Scientist: The target is the cold shock-like protein CspA from Shewanella violacea: MSDSNTGTVKWFNEDKGFGFLTQDNGGADVFVHFRAIASEGFKTLDEGQKVTFEVEQGPKGLQASNVIAL

The starting antibody Fv, numbered sequentially along each chain, is: VH: QVQLVQSGAEVKKPGSSVKVSCKASGYTRHLRKIHWVRQAPGQGLEWMGEIDFRTGEADYNQRFKGRVTITADESTSTAYMELSSLRSEDTAVYYCARFVLYGDDLNMIWGQGTLVTVSS VL: DIVMTQTPLSLSVTPGQPASISCRSSQSVENEFGLTFLHWYLQKPGQSPQLLIYEASSRLSGVPDRFSGSGSGTDFTLKISRVEAEDVGVYYCMQNHESPYTFGQGTKLEIK

Co-folded model of the target and the binder:
């Protein structure tokens, strides 16, 4: 079970393939790994980009899944 | 999709400088970092530094401190690496590369390499 | 600087036999989120390096399943279950956990 959320890419390191999203709802920042990006072809994010995503509880804190760039 | 094409081979004298170009073609709106790696004949790979096209910021391997300058021209999608005060041990193939890990379909992309020969 | 040490520096392998290459880092290449920044490249004769394995164990799309990577922390292994002629070249481990990014010395794989 996952919640669909909107937010903004806080930062994303393309060399390392991960970053963080801010949530529009004011919740804690959410970890994102490039494999969680649902876009076909390109799986990268840019700082400030608007996104939709689902939030899961991971072993190291909140993590994103099904991340879609708007 | 992205292709990195480098400038041609160069022969240089000790004490001079060389500037190698790396043009990205097929570039989408996601070009950010370009890295430079060199390989002396018969030797391993040595990371020299990187440039971020969006910010213009460079990061350098301290082994080259003061001798390497990496720049980018976003309008032409071209990165440059300039190595000054050349010595014979700077003879190497110089590669530009992207180390992008995102996407199962993305390949790490290296340029074809530029041989720089430093000799009297 | 994180020093990457590969062993052996060369291998001569009969076709169809396995090969194993070790890479040891002078400090952990794993971050606080559990990601491992250790990658394996192959440089075939006369070519630019190409990525085989990322994040210690993930094969890049198109890489044959006879290649596998394992390890964590500071100790990593690349295995080729059955060496083929096209596998000839120099294998490098590389870390991008922290700057400067560093490579192992390389392991030359030859067919005997």
């Amino acid at each position: 079970m996952s919640d669909s959320n909107t937010g903004t890419v806080k930062w994303f390191n393309e060399d390392k393939g991960f970053g963080f999203l801010t949530q529009d709802n004011g919740g804690a920042d959410v970890f994102v790994h490039f494999r969680a990006i649902a876009s076909e072809g390109f799986k990268t994010l840019d700082e400030g980009q608007k996104v939709t995503f689902e939030v899961e509880q991971g072993p190291k804190g909140l993590q994103a899944s099904n991340v879609i760039a708007l | 999709q992205v292709q990195l094409v480098q400038s041609g081979a160069e022969v240089k004298k000790p004490g001079s400088s060389v500037k190698v170009s790396c043009k990205a073609s097929g570039y989408t709106r996601h070009l950010r970092k370009i890295h430079w790696v060199r390989q002396a004949p018969g030797q391993g790979l040595e990371w020299m530094g990187e440039i971020d096209f969006r910010t213009g910021e460079a990061d350098y391997n301290q082994r080259f401190k003061g001798r390497v300058t990496i720049t980018a021209d976003e309008s032409t999608s071209t990165a440059y690496m300039e190595l000054s005060s050349l010595r014979s041990e700077d003879t190497a193939v110089y590669y530009c590369a992207r180390f992008v890990l995102y996407g199962d379909d993305l390949n790490m992309i290296w340029g074809q390499g530029t041989l720089v020969t430093v000799s009297s | 600087d994180i020093v990457m040490t590969q062993t052996p520096l060369s291998l001569s392998v009969t076709p169809g036999q396995p090969a194993s290459i070790s890479c040891r880092s002078s400090q952990s290449v794993e971050n606080e989120f559990g990601l491992t920044f250790l990658h394996w490249y192959l440089q075939k004769p006369g070519q630019s390096p190409q990525l085989l394995i990322y994040e210690a164990s993930s094969r890049l799309s198109g890489v044959p399943d006879r290649f596998s990577g394992s390890g964590s922390g500071t100790d990593f292994t690349l295995k080729i279950s059955r060496v083929e002629a096209e596998d000839v070249g120099v294998y490098y481990c590389m870390q991008n956990h922290e700057s400067p990014y560093t490579f192992g010395q390389g392991t030359k794989l030859e067919i005997k």

Colleague: All structures and outcomes here are computed predictions, not measurements.

Scientist: The first step is VH Thr28Leu + Lys33Leu. VH Thr28 has no lasting contact, while VH Lys33 makes a backbone hydrogen bond to target Glu14 and a salt bridge to Asp15. Is the variant a stronger or weaker binder?

Colleague: Neither, it is predicted to be about on par, so the parent sequence stays. VH Leu33 keeps the backbone bond and rests against target Asp15. New contacts elsewhere may offset the lost salt bridge.

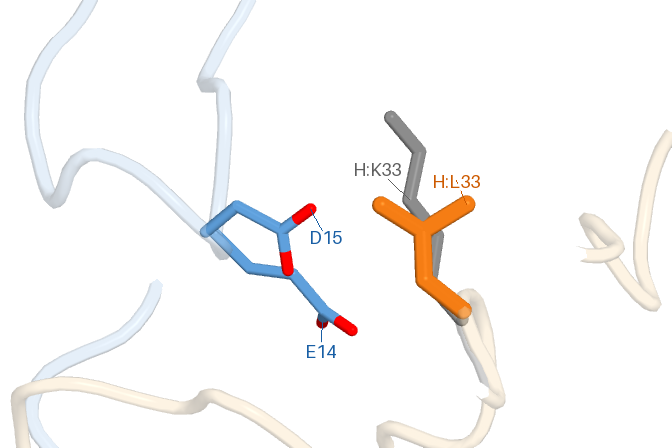
VH Lys33Leu beside target Glu14 and Asp15, with the old side chain gray, the new one orange and target residues blue. These views use one predicted model apiece and draw its polar contacts as dashes; a bond that most other predictions lack is treated as absent in the text.

Scientist: VH Tyr102 lies against target Glu14, Phe34, Lys43 and Thr44, and VL Phe33 against target Phe18, Phe20 and Phe31. Does VH Tyr102Phe + VL Phe33Gln tighten or loosen the complex?

Colleague: It tightens the modelled complex slightly and becomes the parent sequence. VH Phe102 adds target Phe12, while VL Gln33 retains only target Phe31. Dropping the hydroxyl may suit those aromatic surroundings, but neither mutation is isolated.

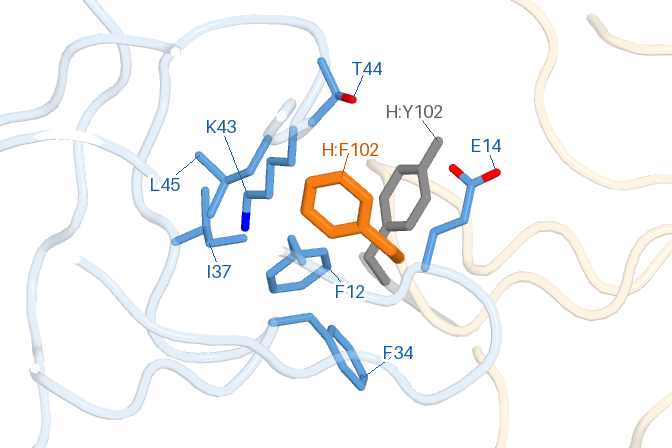
VH Tyr102Phe among target Phe12, Glu14, Phe34, Lys43 and Thr44.

Scientist: VL Glu55 hydrogen-bonds to target His33. Does VL Glu55Ser raise, lower or preserve binding?

Colleague: It preserves predicted binding and is not kept. Serine loses the contact, so that bond seems dispensable.

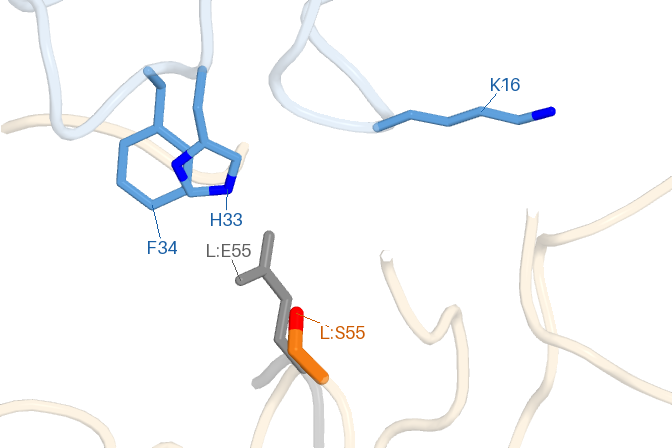
VL Glu55Ser near target Lys16, His33 and Phe34.

Scientist: VH Leu106 has no consistent target partner. How does VH Leu106Pro affect affinity?

Colleague: Predicted affinity increases, and the mutation is carried forward. Proline meets target Phe34, and VH Arg32 and Arg54 form salt bridges with target Asp46. Its rigid ring may favor a useful CDR-H3 shape.

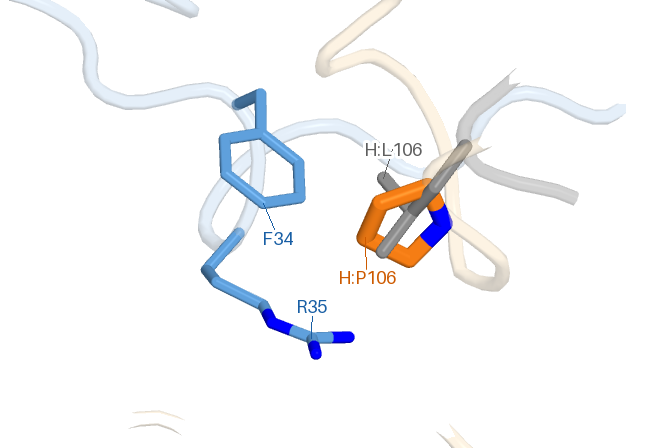
VH Leu106Pro beside target Phe34 and Arg35.

Scientist: VH Arg32 now pairs with target Asp46, and VL Gly34 grazes target Lys60. Is VH Arg32Tyr + VL Gly34Ile stronger or weaker than the parent sequence?

Colleague: Weaker in the prediction, so it is dropped. Tyrosine touches target Glu14 and hydrogen-bonds to Asp46, and isoleucine meets target Lys60. The salt bridges from VH Arg32, Arg54 and Arg98 disappear, which may contribute.

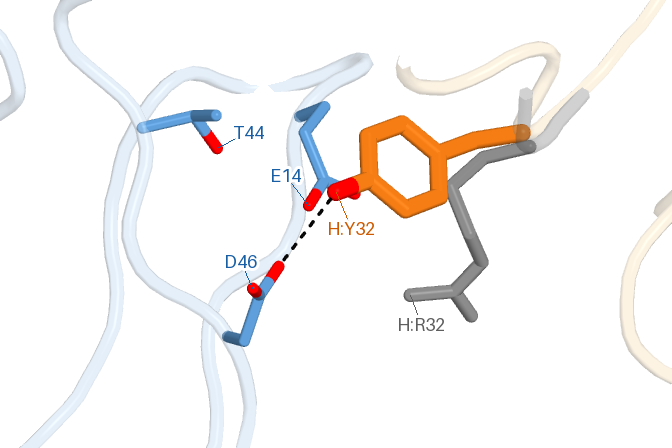
VH Arg32Tyr near target Glu14, Thr44 and Asp46.

Scientist: Does VH Arg32Asn, replacing that same partner of target Asp46, tighten or loosen the complex?

Colleague: Neither, modelled binding is about the same, and arginine stays. Asparagine hydrogen-bonds to target Glu14. The same salt bridges vanish, so their loss alone hardly explains the previous step, though here VH Arg29 may compensate by pairing with target Glu14.

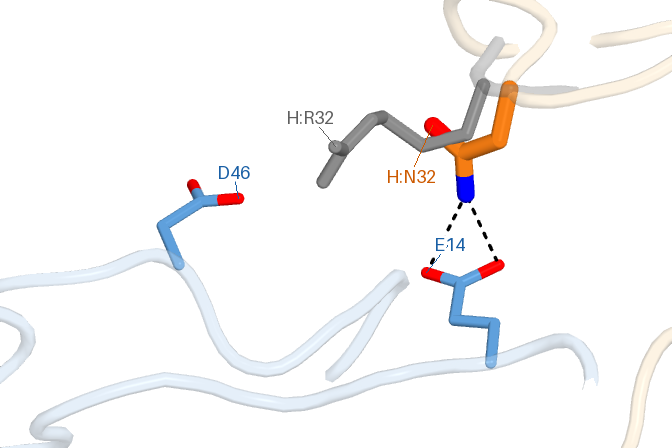
VH Arg32Asn near target Glu14 and Asp46.

Scientist: VL Leu35 sits against target Phe18, Phe31 and His33, and VL Glu55 bonds to that histidine. What does VL Leu35Phe + Glu55Asn do to binding?

Colleague: It lowers predicted binding sharply and is discarded. The binder shifts, VL Phe35 lacks the contact with target Phe18, and asparagine only brushes target His33. Since serine is tolerated at VL 55, the bulky phenylalanine is the likelier cause.

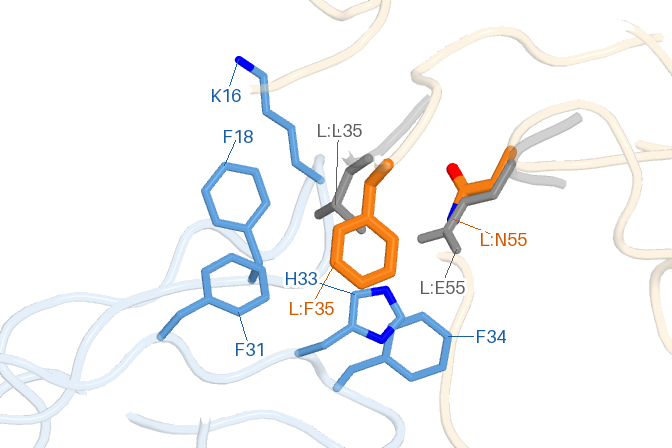
VL Leu35Phe + Glu55Asn near target Phe18, Phe31 and His33.

Scientist: VH Arg54 forms a salt bridge with target Asp46, and VL Gln33 touches target Phe31. What is the effect of VH Arg54Lys + VL Gln33Met on affinity?

Colleague: None is discernible in the prediction, so the parent sequence stands. Lysine scarcely reaches target Asp46, while methionine adds target Lys60. Gains and losses may cancel.

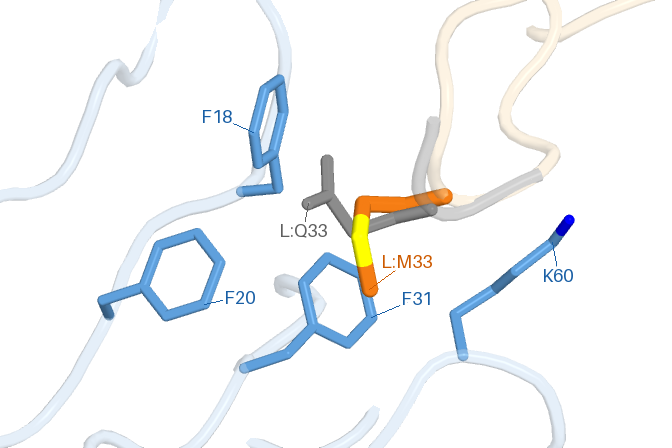
VL Gln33Met near target Phe18, Phe20, Phe31 and Lys60.

Scientist: VH His35 hydrogen-bonds to target Asp15. Does VH His35Lys make a stronger or weaker binder?

Colleague: A stronger one, as computed, and it becomes the parent sequence. Lysine forms a salt bridge with target Asp15. A full positive charge plausibly suits this acid, especially with VH Glu50 also close by.

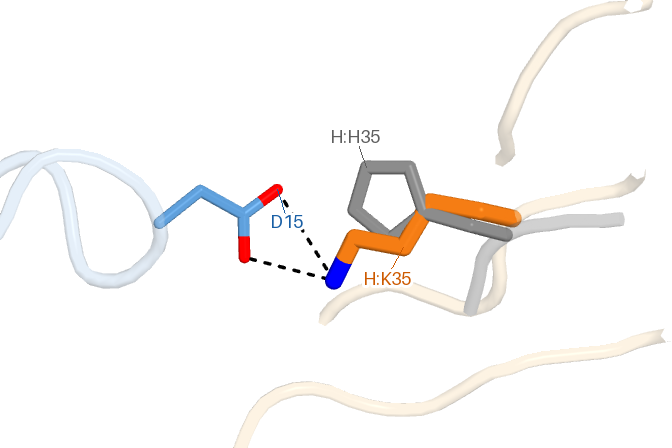
VH His35Lys beside target Asp15.

Scientist: VH Leu101 contacts target Glu14, Phe34, Lys43 and Thr44, and VL Glu32 has a backbone hydrogen bond to target Lys60. Does VH Leu101His + VL Glu32Asp tighten or loosen the complex?

Colleague: It loosens the modelled complex and is dropped. Histidine bonds to the backbone of target Glu14 but loses Thr44, and aspartate loses the bond to target Lys60. Either mutation could be responsible.

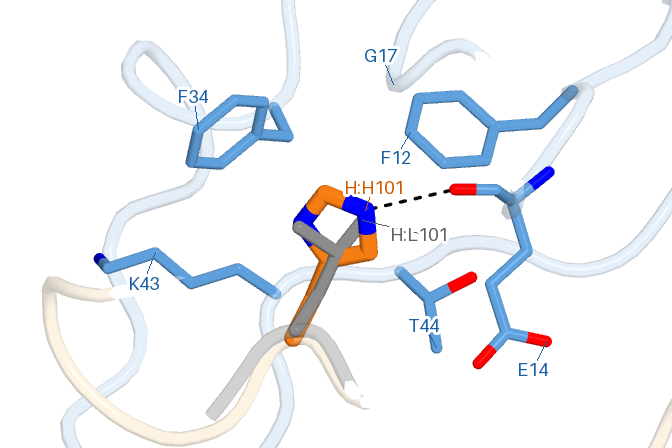
VH Leu101His among target Glu14, Phe34, Lys43 and Thr44.

Scientist: VH His30 touches target Phe42, while VL Tyr54 leans on target Phe34 and hydrogen-bonds to Arg35. Does VH His30Val + VL Tyr54Asp raise, lower or preserve binding?

Colleague: It lowers predicted binding and is not kept. Neither new residue holds a contact, even with target Arg35 available to the aspartate. Both may be too short.

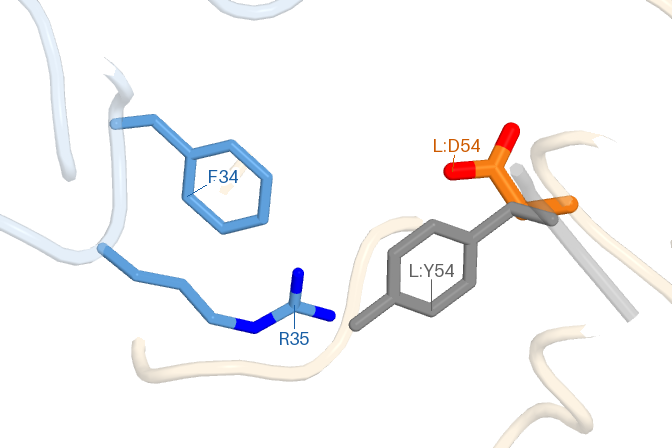
VL Tyr54Asp near target Phe34 and Arg35.

Scientist: VH Asp104 makes a backbone hydrogen bond to target Arg35 and a salt bridge to Lys43. How does VH Asp104Asn affect affinity?

Colleague: Computed affinity hardly changes, so the parent sequence stays. Asparagine keeps the backbone bond, and the lost salt bridge appears to matter little.

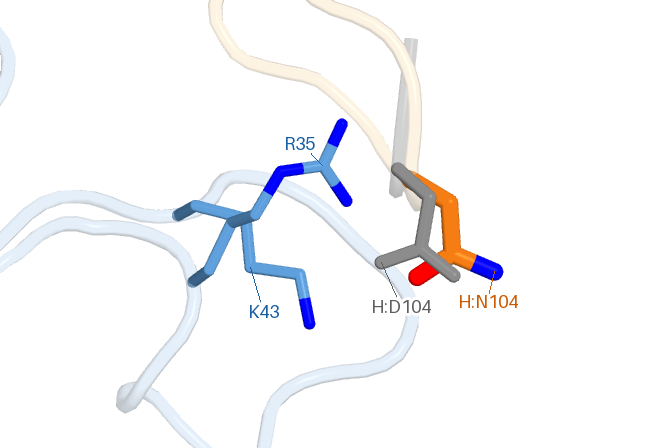
VH Asp104Asn near target Arg35 and Lys43.

Scientist: VH Phe99 rests on target Asp15, and VL Glu32 bonds to target Lys60. Is VH Phe99His + VL Glu32Asp stronger or weaker?

Colleague: Neither, it is predicted to be about level and is not adopted. Histidine adds a bond to the backbone of target Glu14, while aspartate only skims target Lys60. Unless these cancel, the earlier loss with VL Glu32Asp points toward VH Leu101His.

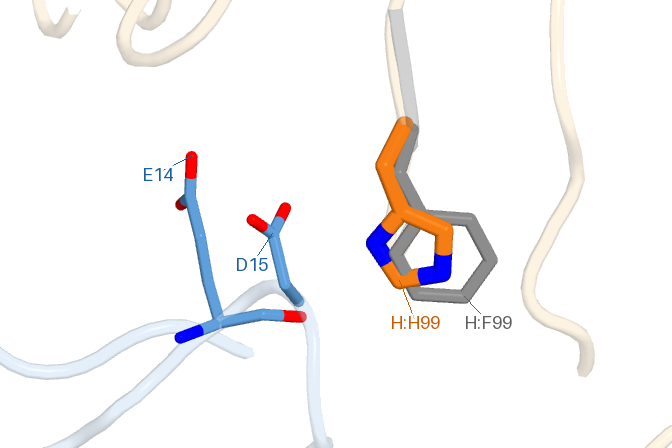
VH Phe99His beside target Glu14 and Asp15.

Scientist: VH Leu101 still contacts target Glu14, Phe34, Lys43 and Thr44, and VL Gln33 now touches target Phe20 and Phe31. Does VH Leu101Trp + VL Gln33Tyr tighten or loosen the complex?

Colleague: It loosens the modelled complex greatly and is discarded. Tryptophan spreads along target Glu14 to Gly17 and leaves Thr44, tyrosine adds target Phe18, and VH Asp104 loses its bond to target Arg35. The extra bulk may disturb the fit despite the wider contact.

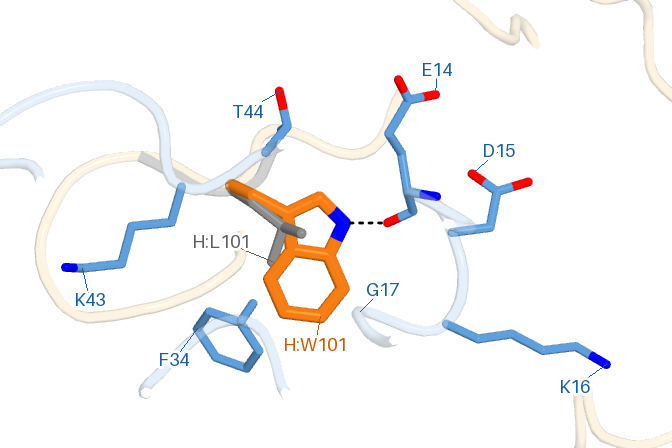
VH Leu101Trp among target Glu14 to Gly17, Phe34, Lys43 and Thr44.

Scientist: VH His30 lies against target Phe42, and VL Tyr101 just reaches target Lys16. What does VH His30Tyr + VL Tyr101Gln do to binding?

Colleague: It preserves predicted binding, and the parent sequence stands. The new tyrosine keeps target Phe42, and glutamine grazes target Asp15, so the contacts seem roughly equivalent.

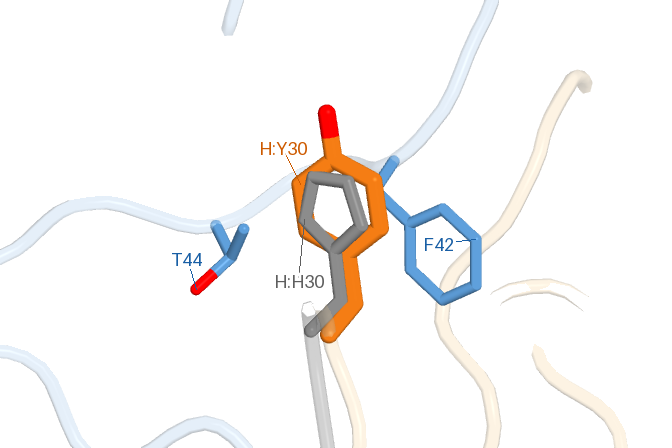
VH His30Tyr near target Phe42 and Thr44.

Scientist: VH Leu101Gln replaces the leucine lying among target Glu14, Phe34, Lys43 and Thr44. What happens to affinity?

Colleague: Predicted affinity decreases, and leucine stays. Glutamine keeps target Phe34 and the backbone bond with Lys43 but loses Glu14 and Thr44. Together with the histidine and tryptophan variants, this suggests a site suited to a medium-sized nonpolar side chain.

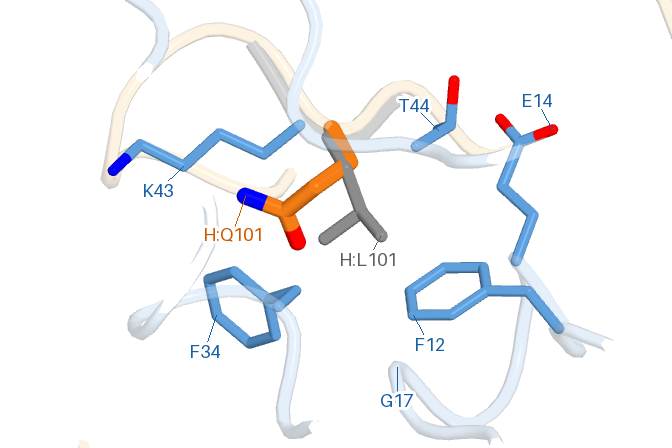
VH Leu101Gln among target Glu14, Phe34, Lys43 and Thr44.

Scientist: VH Asp104 engages target Arg35 and Lys43, and VH Pro106 touches target Phe34. Does VH Asp104Asn + Pro106Leu raise, lower or preserve binding?

Colleague: It raises predicted binding and is kept. Asparagine retains the backbone bond and settles against target Arg35, while the restored leucine now reaches target Lys16 and Phe34. VH Asp104Asn alone is neutral and proline wins in the earlier background, so the preference at VH 106 probably depends on the surrounding sequence.

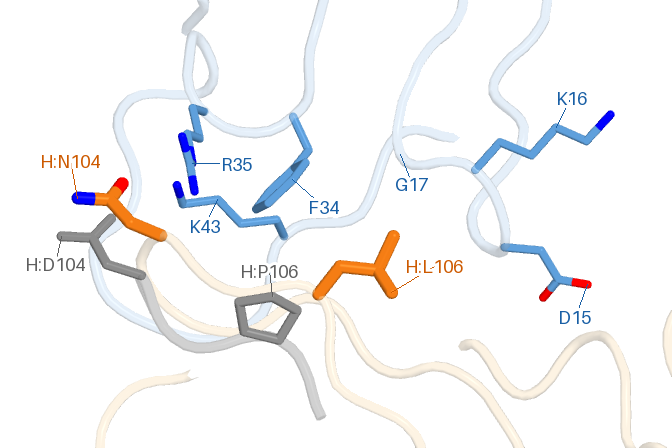
VH Asp104Asn + Pro106Leu near target Lys16, Phe34, Arg35 and Lys43.

Scientist: Which design is best overall?

Colleague: This one, carrying VH His35Lys + Tyr102Phe + Asp104Asn and VL Phe33Gln. It has a confidently modelled interface and is predicted to bind far better than the start: VH: QVQLVQSGAEVKKPGSSVKVSCKASGYTRHLRKIKWVRQAPGQGLEWMGEIDFRTGEADYNQRFKGRVTITADESTSTAYMELSSLRSEDTAVYYCARFVLFGNDLNMIWGQGTLVTVSS VL: DIVMTQTPLSLSVTPGQPASISCRSSQSVENEQGLTFLHWYLQKPGQSPQLLIYEASSRLSGVPDRFSGSGSGTDFTLKISRVEAEDVGVYYCMQNHESPYTFGQGTKLEIK

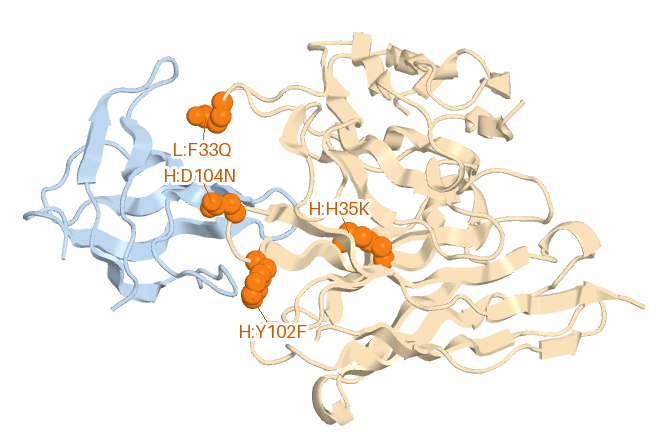
The whole final complex, with the target pale blue, the binder pale orange and side chains that differ from the start as orange spheres.

Scientist: What does this target want from a binder?

Colleague: The predictions favor a positive charge at VH 35, facing target Asp15, and leucine at VH 101, among target Phe12, Glu14, Phe34 and Lys43. The rest of CDR-H3 supplies nonpolar contact, with VH Phe102 now on target Phe42 and VH Leu106 on target Phe34, plus backbone bonds to target Arg35, Gly41 and Lys43. They also favor keeping VL Leu35 against target Phe18, Phe31 and His33, and VL Tyr54 bonded to target Arg35, though that evidence comes from paired mutations.

They disfavor a polar residue at VH 101 and, less certainly, large rings there or at VL 35, and shortening VH 30 and VL 54 together. The charges at VL 55 and VH 104 appear dispensable.